Biochemist: What is the target, and where does the binder sit?

Structural biologist: It is a thioredoxin from Halobacteria, or possibly one domain of the protein. The site takes in the redox-active cysteine motif and neighbouring loops and helices. All structures and binding effects here are computed estimates that would need confirming by experiment.

Biochemist: The target sequence is: MTVRLLDFHADWCGPCKTQDPILEELQEELGDAFELQKIDVDEQQDVANQYQVRSLPTLIVESDDGVVDRFVGVTQKEDLEDAISQAAAAA

The starting design, an 88-residue minibinder, is: SEKVERRALMMLNSAYNEENGAFWDLEEFKESFLKTLSEFESVDDFIDFFDENADLIDKVAEKYGLEDFFEEAKEEILEVVKIKEELQ

A model of the two together, with the target as the first chain:
């Protein structure tokens, strides 16, 4: 069972740059608990549409059973940690 | 096309929803938005996009001081789209 964190971003998205160090810190602390997948919406528009992403940044926590949580806007490490823990526990 | 409209709208929604300011990328946003607008191939689609999203555009413009940018972009890119449509 794999927990994934999807980070939807683009080069024109300033707040996405603010999100990056938060994700780096999360990876250092919980890196074995989830897989980070960064999705550039300009390169992968169909994926962004599949997840109904309408603004950036958007962060989605999912497991093999589907989407667990969805966050629009810059999201703090603690909220992401909670969502990842919930996804891992529910599997 | 639908992809052009979707990207332009996502850019506007992202700028509007940002609470902590995206201004450090403002020039990249402007360049990317103009490039996206230039990809319209139909004058009617271009005009409809601005009409349908006028309130969102006004809100983004007011938030970032981009009123002149959006007005000038609409006028300038409309001429580009008109030329493209005529040359087809």
């Amino acid at each position: 069972m794999t927990v994934r964190l999807l980070d939807f971003h683009a080069d024109w998205c300033g707040p996405c740059k603010t999100q990056d160090p938060i994700l780096e810190e999360l990876q250092e602390e919980l890196g074995d608990a989830f897989e980070l997948q960064k999705i550039d919406v300009d390169e992968q528009q169909d994926v962004a549409n599949q997840y109904q992403v309408r603004s950036l940044p958007t962060l989605i926590v999912e497991s093999d059973d589907g989407v667990v949580d969805r966050f629009v806007g810059v999201t703090q490490k603690e909220d992401l940690e909670d969502a990842i823990s919930q996804a891992a526990a529910a599997a | 096309s639908e992809k052009v409209e979707r990207r332009a709208l996502m850019m506007l929604n992202s700028a509007y929803n940002e609470e902590n300011g995206a201004f450090w990328d403002l020039e990249e946003f402007k360049e990317s938005f103009l490039k996206t607008l230039s990809e319209f191939e139909s004058v009617d689609d271009f005009i409809d996009f601005f009409d349908e999203n006028a309130d969102l555009i006004d809100k983004v413009a007011e938030k970032y001081g981009l009123e002149d940018f959006f007005e000038e972009a609409k006028e300038e890119i409309l001429e580009v789209v008109k030329i493209k449509e005529e040359l087809q």

How do they meet?

Structural biologist: On the binder's first helix, M10, M11 and S14 gather around target W12, as do E28 and S32 from the second. Binder R7 forms a salt bridge with target D42, and S14 hydrogen-bonds to the backbone of target L56. Binder loop residues E18 and W24 lie against the stretch from target G14 to K17. This design is our initial running best.

Biochemist: Characterise the binding outcome of A22N.

Structural biologist: Predicted binding is essentially unchanged, so the mutation is not kept. This loop alanine only grazes target P15, and asparagine finds no lasting partner. Elsewhere, binder M10 picks up target R54 and binder W24 picks up target W12 and C13, without evident benefit.

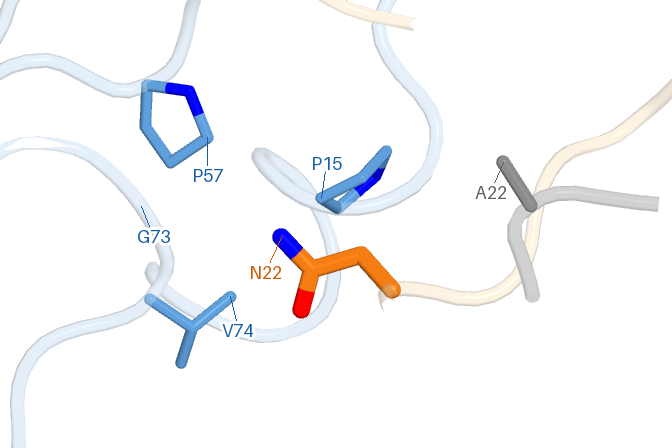
A22N is shown near target P15 and V74, with the old binder laid onto the new pose, the old side chain gray, the new one orange and target residues blue. In every panel, a dashed line is a polar contact in that particular model; some don't hold up in repeat predictions, and the text doesn't count them.

Biochemist: Does M10G with E18L push affinity up or down?

Structural biologist: Far down, by prediction, and we drop both. M10 lies against target W12, V41 and L56, and E18 against target P15, but the mutant has no reliable pose. Glycine plausibly empties a hydrophobic patch and loosens the helix, though the two mutations can't be separated.

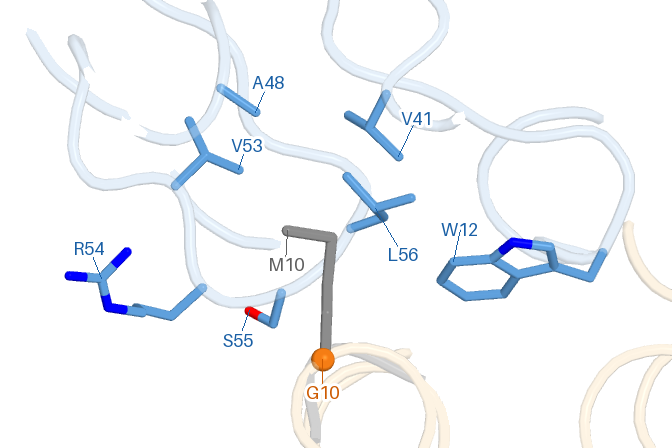
M10G is laid onto the earlier design's pose, beside target W12, V41 and L56.

Biochemist: Should I expect K3F to boost binding?

Structural biologist: No, expect no change. Near the start of the first helix, lysine brushes target Q45, whereas phenylalanine rests against it, and binder M10 again reaches target R54. The added contact seems too peripheral to matter, and K3 stays.

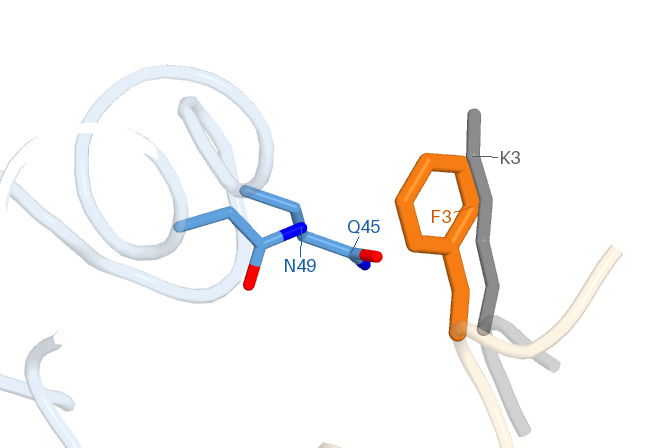
K3F is shown with target Q45 and N49.

Biochemist: What is the binding outcome of M10W?

Structural biologist: Impaired binding is predicted, so methionine stays. Its fit among target W12, V41 and L56 gives way to an uncertain pose. I infer that being hydrophobic isn't enough here: a flexible chain can settle where a broad, rigid ring cannot.

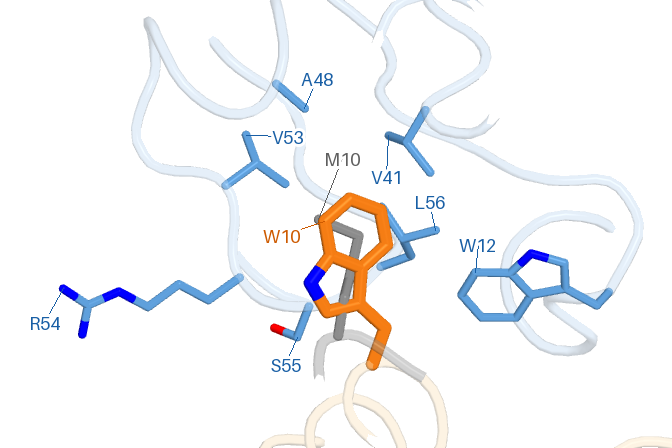
M10W is shown among target W12, V41 and L56.

Biochemist: Which way does M11F with E28M move affinity?

Structural biologist: Down, in the model, and neither is kept. Both positions touch target W12 before and after, and binder R7 adds contact with target Q45. The contacts don't explain the decline, or say which mutation causes it.

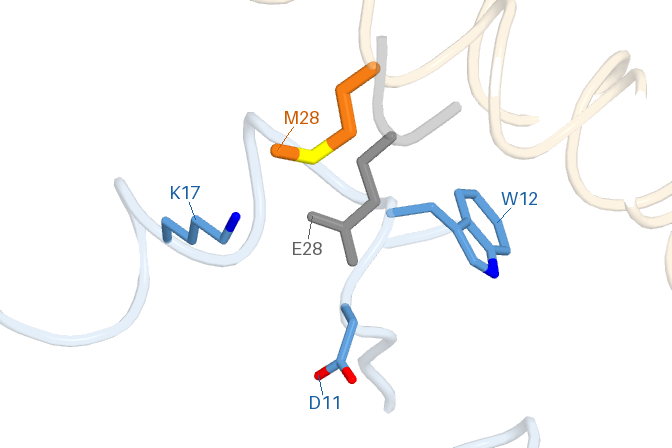
E28M is shown with target D11, W12 and K17.

Biochemist: Is a boost likely from R7N with E28R?

Structural biologist: No, predicted binding stays about level, and the running best stands. Position 7 trades its salt bridge to target D42 for a hydrogen bond and packing with target Q45. Position 28 leaves target W12 and forms a salt bridge with target D11. One ion pair may be compensating for the other.

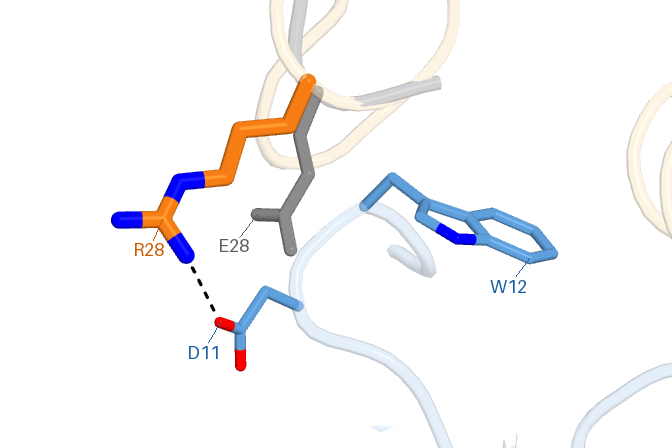
E28R is shown near target D11 and W12, with the old binder laid onto the new pose.

Biochemist: Characterise the outcome of R6F with E18Q.

Structural biologist: Improved binding is predicted, making this the new running best. On the first helix, R6 only skims target Q45 and N49, while phenylalanine lies against both and A48. Glutamine retains position 18's contact with target P15, and binder M10 extends to target V53 and R54. The ring plausibly covers that target helix better, but this mutant alone can't assign credit.

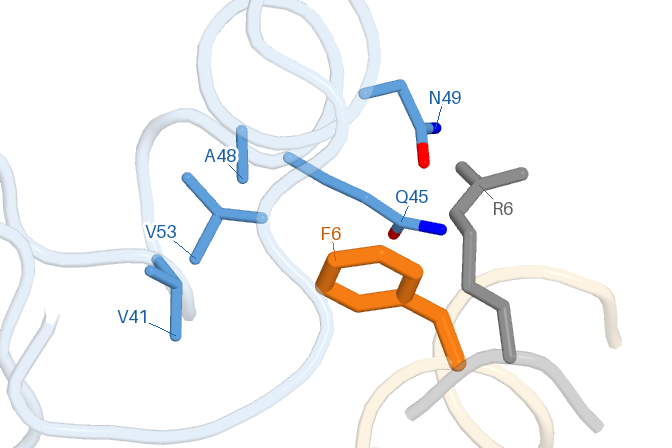
R6F is shown with target Q45, A48 and N49.

Biochemist: Does reverting with Q18E send affinity up or down?

Structural biologist: Neither direction, the model suggests, so Q18 stays. Glutamate loses steady contact with target P15, while binder N20 gains a hydrogen bond to the backbone of target V74. Since this mutant retains only R6F and holds level, the phenylalanine probably accounts for the earlier gain.

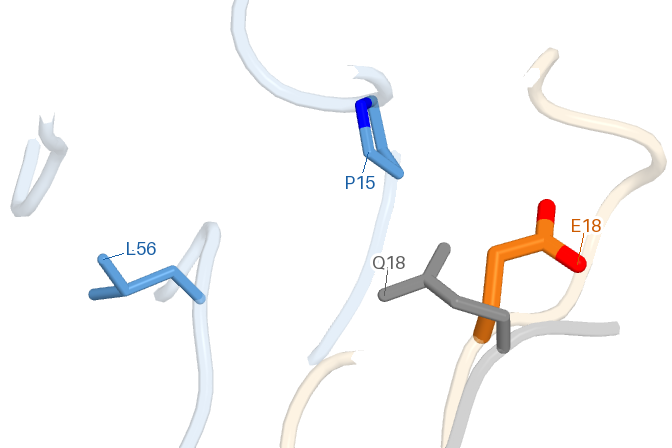
Q18E is shown with target P15 and L56.

Biochemist: Should I expect R7W to help?

Structural biologist: No, expect a steep decline, and R7 stays. Arginine lies along target W12 and pairs with target D42, whereas tryptophan yields no dependable pose. Losing the charge may not be the whole reason, since asparagine was tolerated alongside E28R. The ring's bulk probably matters too.

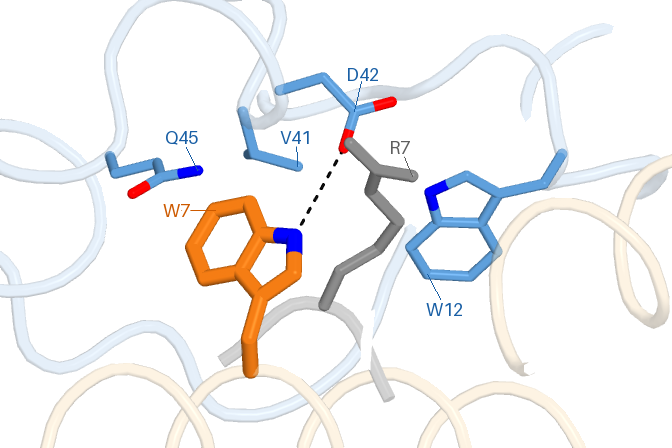
R7W is shown with target W12, D42 and Q45.

Biochemist: How would you characterise S32N?

Structural biologist: Predicted binding improves, and it joins the running best. From the second helix, serine scarcely reaches target W12, while asparagine sits against it. A slightly longer neutral side chain seems to close the gap.

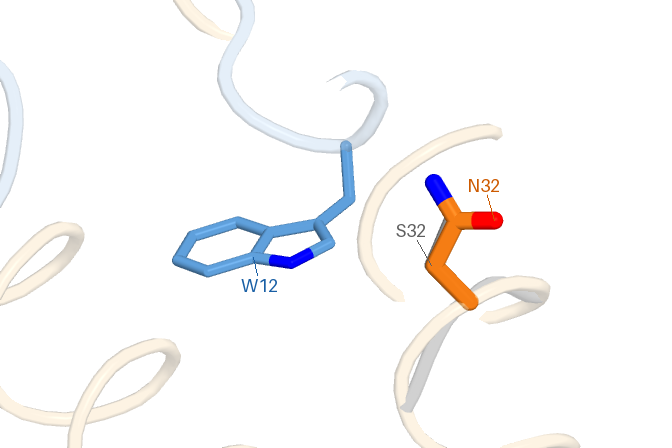
S32N is shown beside target W12.

Biochemist: I'd welcome your opinion on the affinity of M11I with W24K.

Structural biologist: It falls sharply in the prediction, so both are discarded. Isoleucine still touches target W12, as methionine does, but lysine gives up the loop tryptophan's hold on target W12, C13 and P15. Binder R7 also loses target W12 and binder S14 its packing on target L56, though binder M10 gains target S55. I suspect the missing ring, but M11I may contribute.

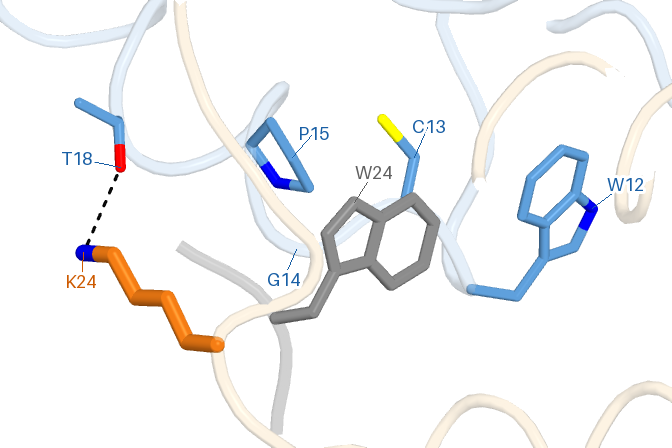
W24K is shown with target W12, C13 and P15.

Biochemist: Would F23L boost binding?

Structural biologist: Yes, a boost is predicted, and this becomes the running best. The loop phenylalanine leans on target T18, while leucine lies against target P15 instead. The smaller, branched side chain may fit the proline's nonpolar ring more snugly.

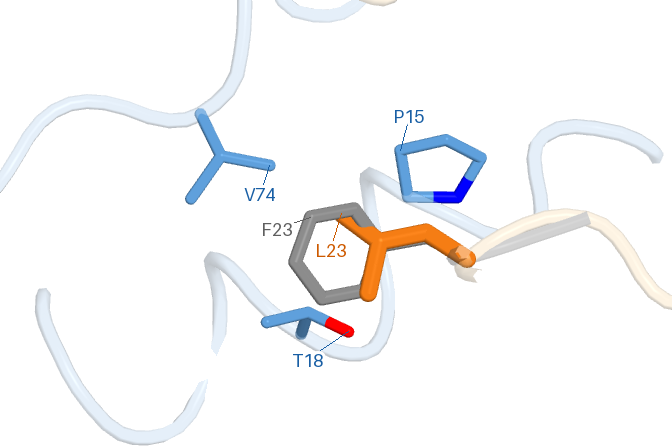
F23L is shown with target P15, T18 and V74.

Biochemist: Characterise the binding outcome of E2N.

Structural biologist: Predicted binding is about the same, and we leave it out. Both side chains, at the tip of the first helix, make only glancing contact with target Q45, so the charge probably matters little.

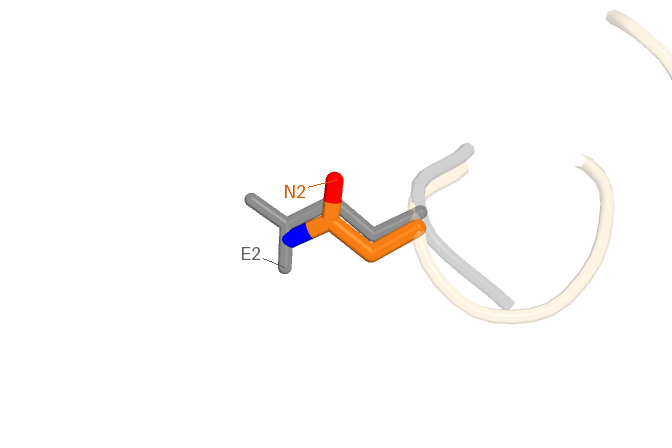
E2N is shown with no target residue close enough to draw.

Biochemist: Up or down for A15L with N17D?

Structural biologist: Neither, by the computed estimate, so neither is carried forward. Both sit on the first helix, where position 15 has no steady partner as alanine or leucine. Aspartate preserves asparagine's hydrogen bond to target S55 and adds some packing there. Either can accept a hydrogen bond, which may be all that serine needs.

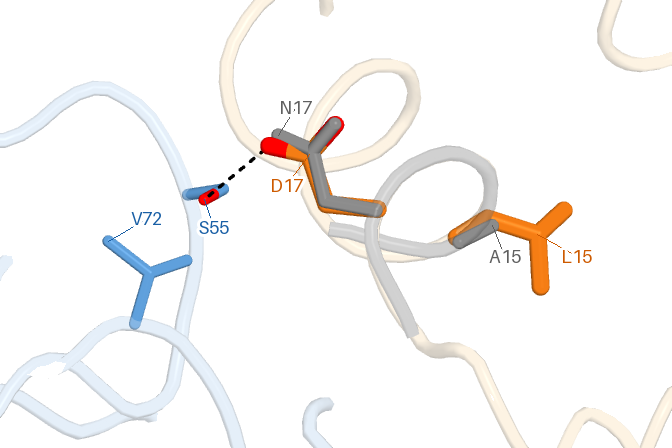
N17D and A15L are shown with target S55 and V72.

Biochemist: Should I expect a boost from N32E?

Structural biologist: No, expect a decline, so N32 stays. Glutamate still touches target W12, but binder R7 and S14 both lose their packing on that ring. Its extra length or charge may unsettle the arrangement, whereas serine seems a little too short.

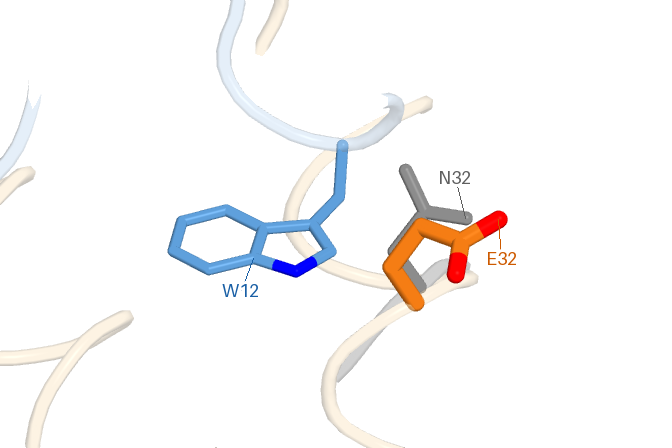
N32E is shown beside target W12.

Biochemist: And the binding outcome of K59L?

Structural biologist: No real change is predicted, and it isn't kept. The position is on the third helix, where neither lysine nor leucine steadily touches the target.

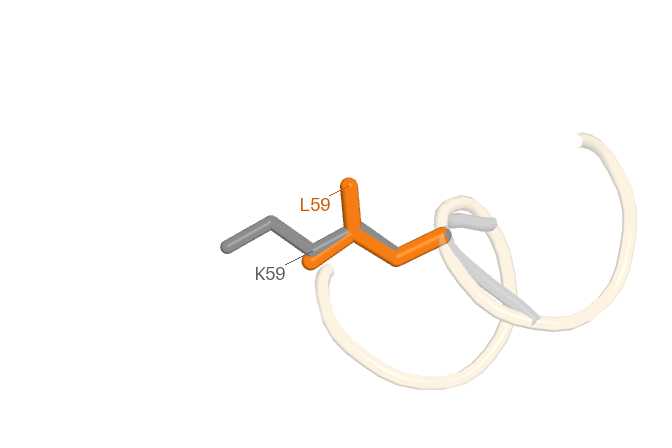
K59L is shown with no target residue near enough to draw.

Biochemist: Which design comes out best overall?

Structural biologist: The one carrying R6F, E18Q, F23L and S32N. It has a confidently modelled interface and is predicted to bind far better than the starting design.

Its sequence is: SEKVEFRALMMLNSAYNQENGALWDLEEFKENFLKTLSEFESVDDFIDFFDENADLIDKVAEKYGLEDFFEEAKEEILEVVKIKEELQ

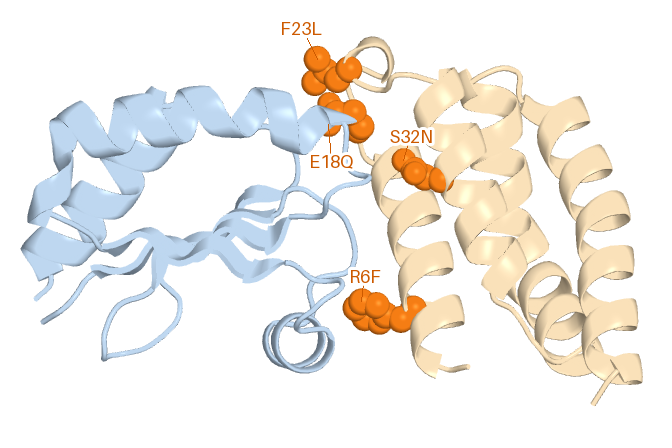
The final complex shows the target in pale blue and the binder in pale orange, with side chains that differ from the start as orange spheres.

Biochemist: So what does this target want from a binder?

Structural biologist: The predictions favor surrounding target W12 with binder R7, M10, M11, S14, W24 and N32. Position 10 suits a flexible hydrophobic chain that also reaches target V41 and V53 through L56. Position 32 suits a neutral amide, and position 7 an arginine paired with target D42, although asparagine is tolerated together with E28R.

Around that centre, they favor phenylalanine at binder position 6 against target Q45, and leucine at 23 with tryptophan at 24 over target P15. Polar side chains at binder 13, 14 and 17 supply hydrogen bonds to target R54, L56 and S55 respectively, and binder E28 pairs with target K17.

They argue against tryptophan at binder 7 or 10 and glutamate at 32. The pairs M10G with E18L, M11F with E28M, and M11I with W24K are also disfavored, though blame within each is unresolved. The mutations tried at fringe or remote positions, such as 2, 3, 22 and 59, bring no predicted benefit.